Student: The binder covers a patch where helices and a loop meet on the target, an RNA polymerase sigma-70 region 2 domain-containing protein from unclassified Gemmatimonadota.

The target sequence, possibly a single domain, is: MRTSEPCDTAGNPEVPDASLVARIATKRDRQALDLLYRRHGGALYDVALGIVPDPVEARRSVAWVFRQAWRTPALFGSTLVPVSAWLVELTRTDACARARNHRSNGNGQIRQAETSRDGVAQRRRAEP

The starting 64-residue minibinder is: NLEKKISVKRRPFEEEIYKILKKAIKKGGSEKTSIKARKEVKKIEKEYRKQIKKIIREWRKKNQ

Computed backbone of the complex, before any changes:
């Protein structure tokens, strides 16, 4: 059985991001996607959290970005726009949209007022 | 200087590429949409290379 390379080596930092994207595009290489995530995910999470200060939504934003990298690798990076810069731009865009939706709905944030509404909804769901 | 001229020239091309790629993602990123977006990006990159080549050529003549 193949023992996977230790992911602790930061996913082989000598491989350019653009090469990882190309492997996703041509070979549907899940390992390349995983390496991109391990390399960039923490920084993208910090970006998202600074825009939508809700850990759950920040993680969802990062997950959404890497889903786009998997779904449409052809849209990731160009000669002028490095993959890392594009990942940040997408994360900012998505996190901003999530932050706006939280305020509009008044339903997605874990805060004192929203906790009261969530409590009512939970009683309706769970008990008498 | 040369680095500054290149940086200033580069910025609007990068911004246009961001617009194109974000629009394609927003439309769902279908294969057809992605191909169209990549063609537009390639045209922008080609124009960028043309402009940078011109800037470097003019800088070299000025600094002979």
């Amino acid at each position: 059985m193949r023992t996977s390379e230790p992911c602790d080596t930061a996913g082989n930092p000598e491989v350019p991001d653009a090469s990882l994207v190309a492997r996703i595009a041509t070979k549907r290489d899940r390992q390349a996607l995983d390496l991109l995530y391990r390399r960039h995910g923490g920084a993208l999470y910090d970006v998202a959290l600074g825009i939508v200060p809700d850990p759950v939504e920040a993680r969802r934003s990062v997950a959404w970005v890497f889903r786009q990298a998997w779904r449409t690798p052809a849209l990731f990076g160009s000669t002028l726009v490095p993959v890392s810069a594009w990942l940040v731009e997408l994360t900012r865009t998505d996190a901003c949209a999530r932050a706006r939706n939280h305020r509009s709905n008044g339903n997605g944030q874990i805060r004192q007022a929203e906790t009261s509404r969530d409590g009512v909804a939970q009683r309706r769901r769970a008990e008498p | 200087n040369l680095e500054k001229k290149i940086s200033v020239k580069r910025r609007p091309f990068e911004e246009e590429i961001y617009k194109i790629l974000k629009k394609a993602i927003k439309k769902g990123g279908s294969e057809k949409t992605s191909i169209k977006a990549r063609k537009e990006v390639k045209k922008i990159e080609k124009e960028y290379r043309k402009q940078i080549k011109k800037i470097i050529r003019e800088w070299r003549k000025k600094n002979q």

What is that surface like?

Tutor: The target's Leu75, Leu80, Val81 and Trp86 form a hydrophobic stretch, bordered by polar Ser78, Thr79 and Glu89. The binder lays two helices across it. All structures and binding outcomes here are computational predictions, not experimental measurements.

Student: The first candidate puts methionine in place of the binder's Tyr48, which rests against the target's Leu80 from the second helix. What happens?

Tutor: It scores far below the starting design. No reliable binding arrangement emerges, so the new contacts are unknown. Perhaps a flexible chain covers Leu80 less well than a broad, rigid ring.

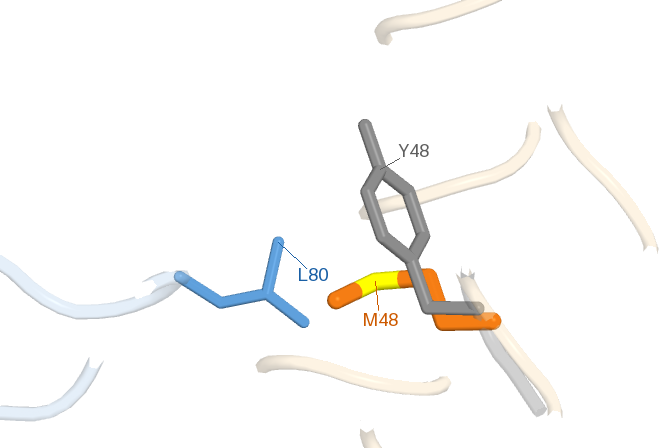
Methionine in place of Tyr48 is overlaid on the earlier pose near Leu80, with the old side chain gray, the new one orange and target residues blue. Throughout, dashed lines are the polar contacts of just the one model drawn; only those that persist from model to model count as bonds in the text.

Student: What about aspartate in place of Glu14, together with tryptophan in place of Tyr18? On the first helix, Glu14 touches the target's Val81, and Tyr18 meets Val81, Trp86 and Glu89.

Tutor: Computed binding goes down sharply, and the binder's placement becomes uncertain. Aspartate shortens the reach while tryptophan adds bulk. Either could spoil the fit, and their effects cannot be separated here.

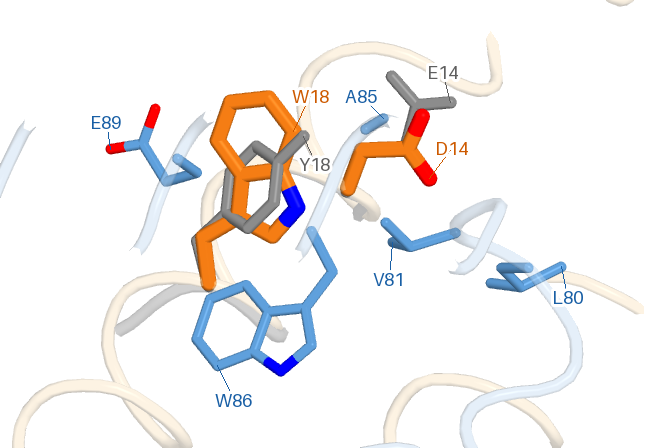
Aspartate at 14 and tryptophan at 18 appear with the target's Leu80, Val81, Ala85, Trp86 and Glu89.

Student: Next comes tyrosine in place of Leu21, with aspartate in place of Ala37. Leu21 lies against the target's Leu75 and Trp86, while Ala37 only grazes Leu75.

Tutor: This candidate is far inferior to the start by the score, with no dependable docking. Tyrosine may crowd the hydrophobic center, or aspartate may bring an unpaired charge too close to it. Both could contribute.

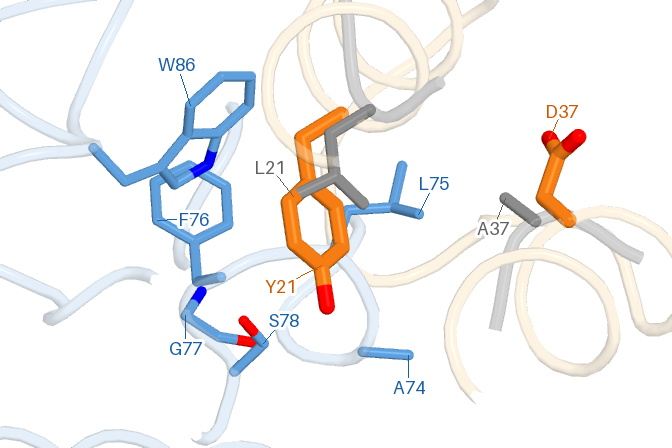
Tyrosine at 21 and aspartate at 37 are overlaid on the earlier pose near the target's Ala74, Leu75, Ser78 and Trp86.

Student: The binder's Arg10 touches the target's Leu80 and hydrogen-bonds to its backbone. How does methionine in place of Arg10 fare?

Tutor: It is expected to be a much weaker binder, and its position on the target is unresolved. Methionine keeps a long nonpolar chain but cannot donate that hydrogen bond, which may be an important anchor in this design.

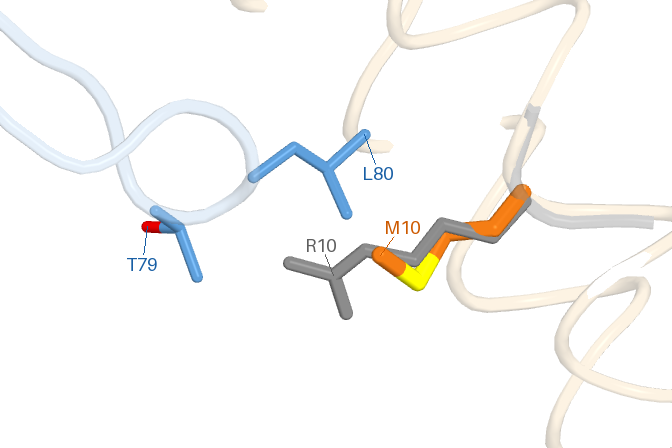
Methionine in place of Arg10 is overlaid on the earlier pose beside the target's Thr79 and Leu80.

Student: And alanine in place of Val41, a second-helix residue that just brushes the target's Ser78?

Tutor: It scores far below the start. Alanine makes no consistent contact with the target, but losing so faint a touch hardly explains the drop. Valine might help hold the binder's helices together.

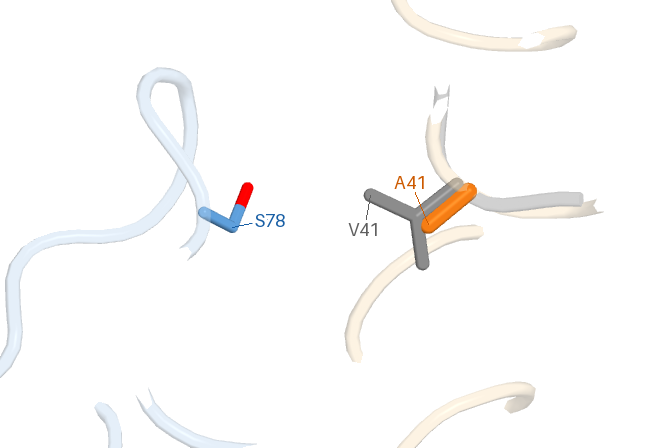
Alanine in place of Val41 is shown with the target's Ser78.

Student: Suppose we have serine in place of Ile17, which nestles against the target's Leu80 and Val81.

Tutor: Computed binding goes down a long way, and no trustworthy complex is predicted. A small polar side chain probably leaves a gap where isoleucine shields those nonpolar residues from water.

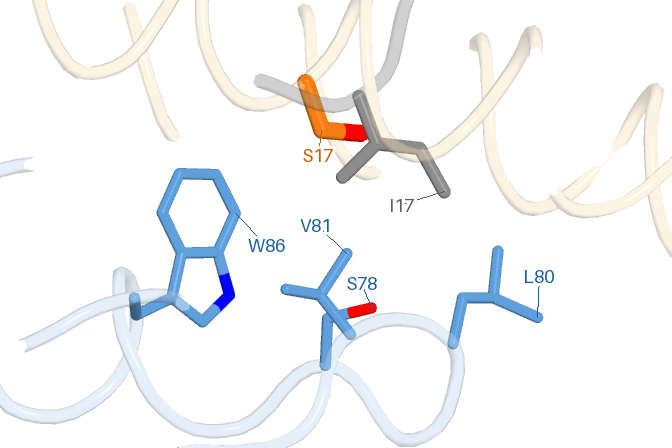
Serine in place of Ile17 appears with the target's Ser78, Leu80, Val81 and Trp86.

Student: What does phenylalanine in place of Ala37 do on its own? Alanine has only that light touch on the target's Leu75.

Tutor: By the score, it is much inferior to the start. The ring does settle against Leu75, but the binder's Ser34 loses contact with that leucine, and its Arg38 stops leaning on the target's Ala74. The bulk seems to gain a contact by displacing its neighbors.

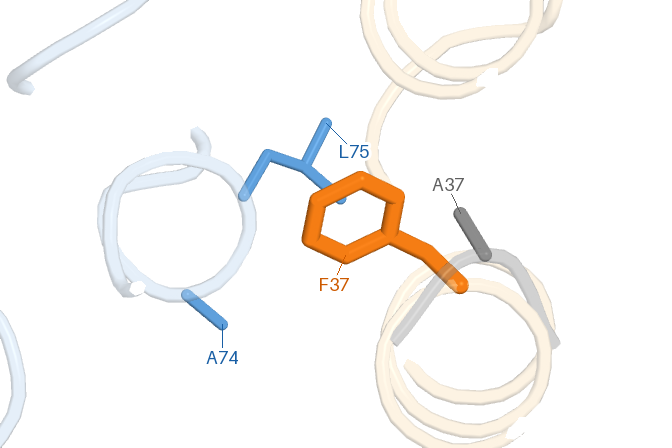
Phenylalanine in place of Ala37 is shown beside the target's Ala74 and Leu75.

Student: Now consider serine in place of Glu45. The glutamate hydrogen-bonds to the target's Ser78 and the backbone of Thr79, and lies against Thr79 and Leu80.

Tutor: A far weaker binder is expected, with no clear docking position. Serine can form hydrogen bonds, but it is probably too short to reach the loop from this helix.

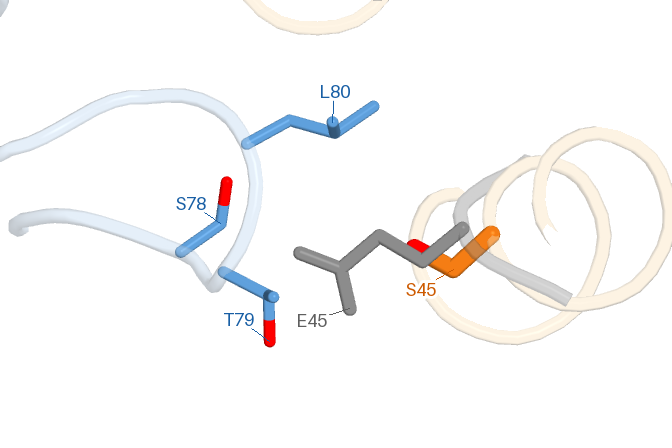
Serine in place of Glu45 is overlaid on the earlier pose near the target's Ser78, Thr79 and Leu80.

Student: Another candidate has glutamine in place of Glu14 and leucine in place of Lys22. Glu14 touches the target's Val81. Lys22 contacts Trp86, Glu89 and Thr93, and forms a salt bridge with Glu89.

Tutor: It scores above the start and becomes the running best, so both mutations carry forward. Gln14 touches Leu80 and Val81 and hydrogen-bonds to the Leu80 backbone, while Arg10 gives up its own bond there. Leu22 rests on Thr93 without the salt bridge, and the binder's Arg38 loses its packing against Ala74. Glutamine's amide can donate a hydrogen bond, which charged glutamate cannot, and leucine may suit the nonpolar surroundings. Neither mutation can be credited alone.

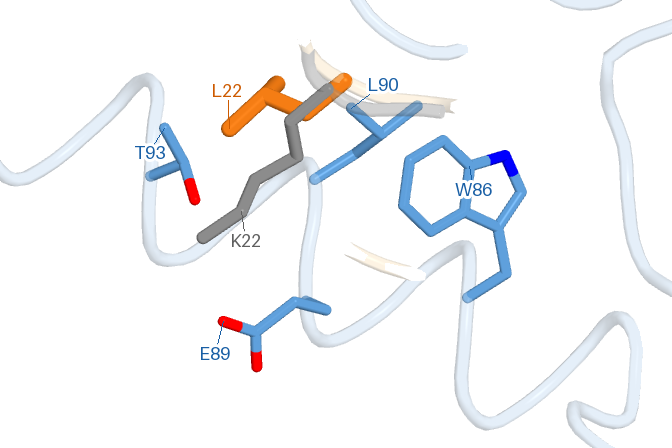
Leucine in place of Lys22 appears with the target's Trp86, Glu89, Leu90 and Thr93.

Student: In that design, Arg10 simply leans on the target's Leu80. What about leucine in place of Arg10?

Tutor: Computed binding is essentially unchanged, and the running best keeps arginine. Leucine touches Leu80 too. With Gln14 now bonding to the backbone, a nonpolar residue may be easier to accept than it is in the starting design.

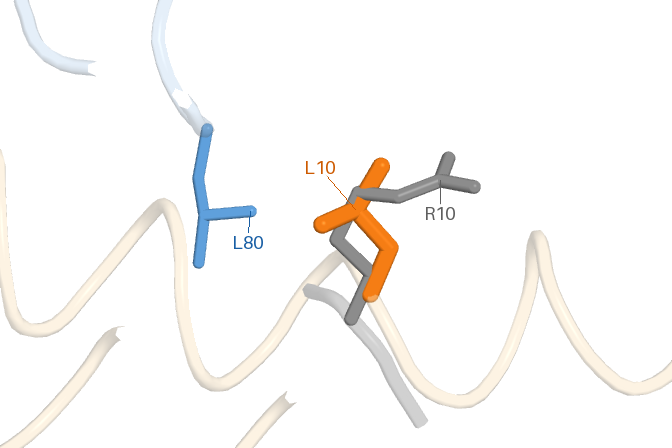
Leucine in place of Arg10 is shown against the target's Leu80.

Student: How about isoleucine in place of Glu45? Here the glutamate hydrogen-bonds to the target's Ser78 and Thr79, including the Thr79 backbone, and touches Leu80.

Tutor: That scores far below the running best. Isoleucine keeps the Leu80 contact, but the hydrogen bonds disappear and the binder shifts on the target. Taken with serine, this suggests that the position needs both length and a polar tip.

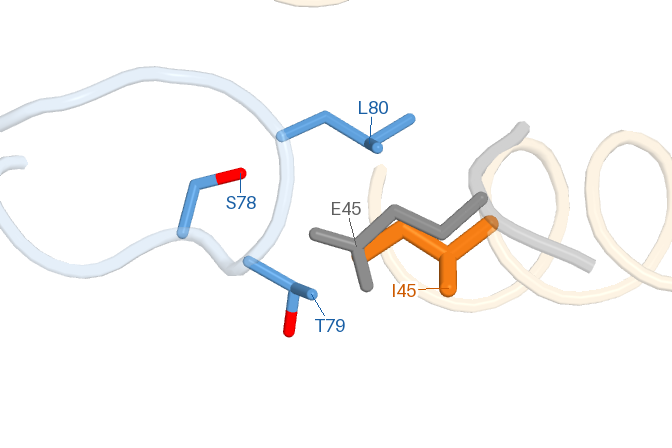
Isoleucine in place of Glu45 appears with the target's Ser78, Thr79 and Leu80.

Student: The binder's Arg38 hydrogen-bonds to the target's backbone at Ala74 and Gly77. What follows from asparagine in place of Arg38?

Tutor: Computed binding goes up, and Asn38 joins the running best. It keeps only the bond to Ala74, but elsewhere Leu22 gains contact with the target's Trp86 and Glu45 gains a hydrogen bond to the Leu80 backbone. A compact amide may let the helices seat more closely.

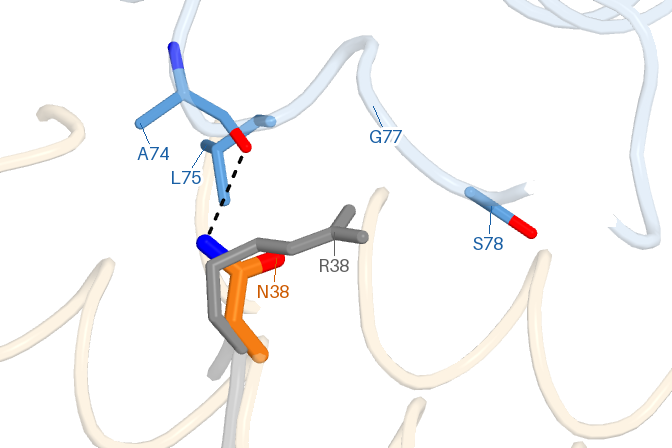
Asparagine in place of Arg38 is shown with the target's Ala74, Leu75, Gly77 and Ser78.

Student: Take histidine in place of Gly29, along with proline in place of Ala37. Gly29, in the loop between the binder's helices, skims the target's Thr72 and Leu75, and Ala37 skims Leu75.

Tutor: The pair is far inferior to the running best by the score, and the complex is poorly defined. Proline tends to disrupt helices, and replacing glycine can strain a turn, so either might be responsible.

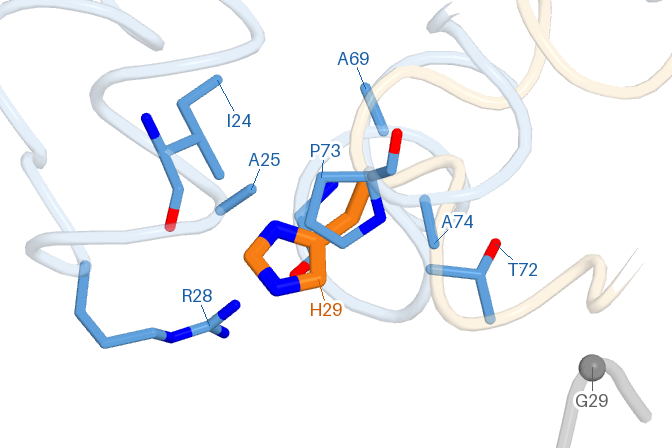
Histidine in place of Gly29 is overlaid on the earlier pose near the target's Arg28, Trp70, Thr72, Pro73 and Ala74.

Student: With Asn38 present, what about leucine in place of Arg10 again? The arginine still lies against the target's Leu80.

Tutor: This time it is expected to be a weaker binder than the running best, so arginine stays. Leucine again touches Leu80, and the contacts don't account for the difference. The effect of a mutation can evidently depend on the rest of the design.

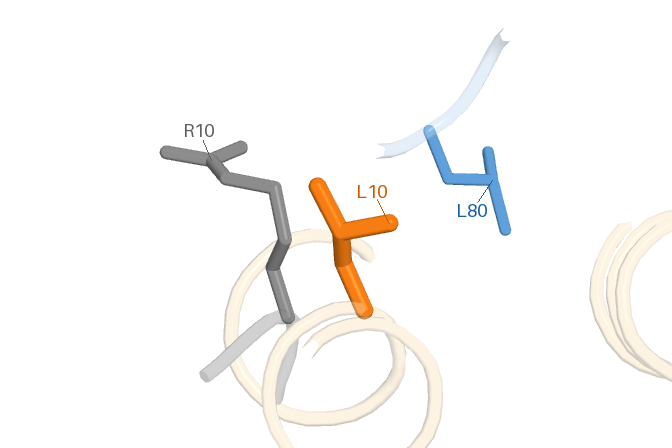
Leucine in place of Arg10 appears beside the target's Leu80.

Student: And isoleucine in place of Ala24, which sits against the target's Leu75 from the first helix?

Tutor: Computed binding goes down steeply from the running best. Although larger, isoleucine hardly reaches Leu75, and the binder's Glu45 loses its bond to the Leu80 backbone. The branched side chain may fit poorly in a tight space and nudge the binder out of position.

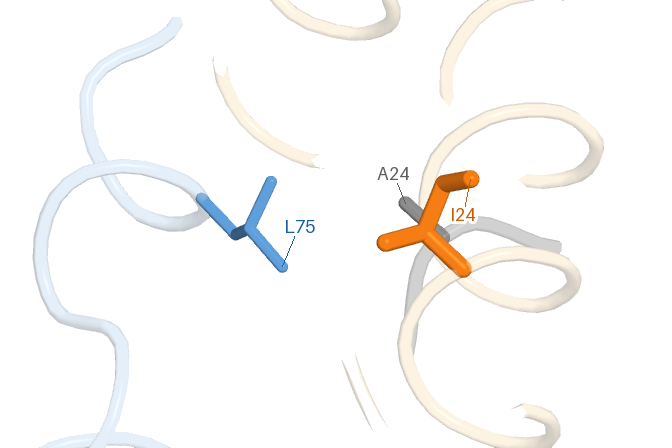
Isoleucine in place of Ala24 is shown with the target's Leu75.

Student: What happens with methionine in place of Tyr18, whose ring meets the target's Val81, Trp86 and Glu89?

Tutor: It is superior to the running best by the score, and the mutation is kept. Methionine touches the same residues, while the binder's Ile25 loses a contact with Trp86. The contacts offer no clear reason for the gain, though a slimmer, flexible chain may adapt better to this surface.

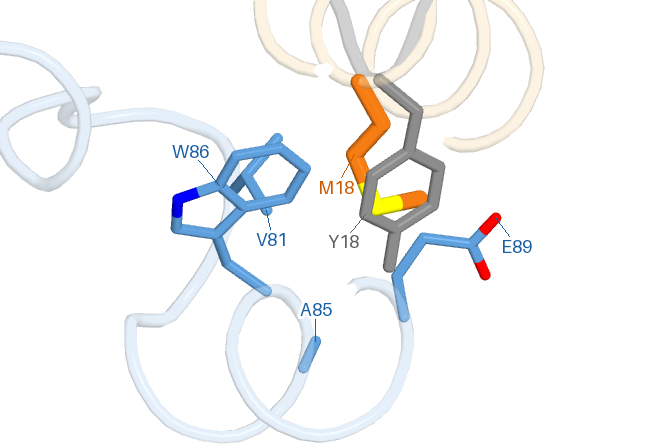
Methionine in place of Tyr18 appears with the target's Val81, Ala85, Trp86 and Glu89.

Student: Which design is best overall?

Tutor: That last one, carrying Gln14, Met18, Leu22 and Asn38. It scores far above the start, and its interface is predicted with confidence.

Its sequence is: NLEKKISVKRRPFQEEIMKILLKAIKKGGSEKTSIKANKEVKKIEKEYRKQIKKIIREWRKKNQ

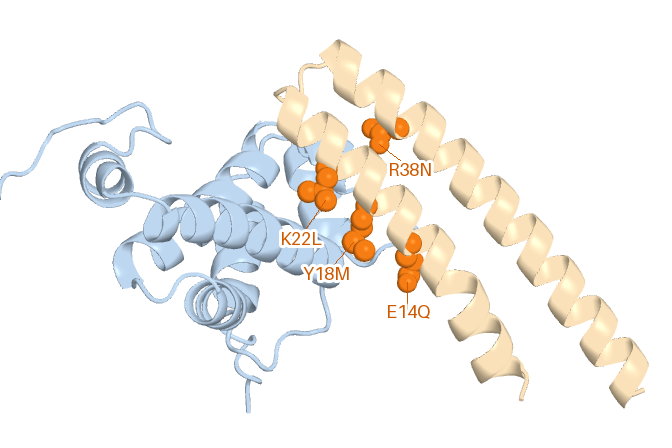
The final complex has the target in pale blue, the binder in pale orange and the side chains that differ from the start as orange spheres.

Student: So what does this target want from a binder?

Tutor: The predictions favor a well-fitted nonpolar face. The binder's Ile17 and Tyr48 cover the target's Leu80, helped by Arg10, while Met18 spans Val81, Trp86 and Glu89. Leu21, Leu22 and Ile25 extend the coverage over Leu75, Trp86 and their neighbors. The salt bridge to Glu89 appears dispensable, at least alongside Gln14.

Along the target's loop, they favor polar groups of the right length: glutamine at binder position 14 for the Leu80 backbone, asparagine at 38 for the Ala74 backbone, and glutamate at 45 for Ser78 and Thr79. They argue against adding bulk at Ala24 or Ala37, trimming Ile17, Val41 or Tyr48, and giving up the long polar reach of Glu45.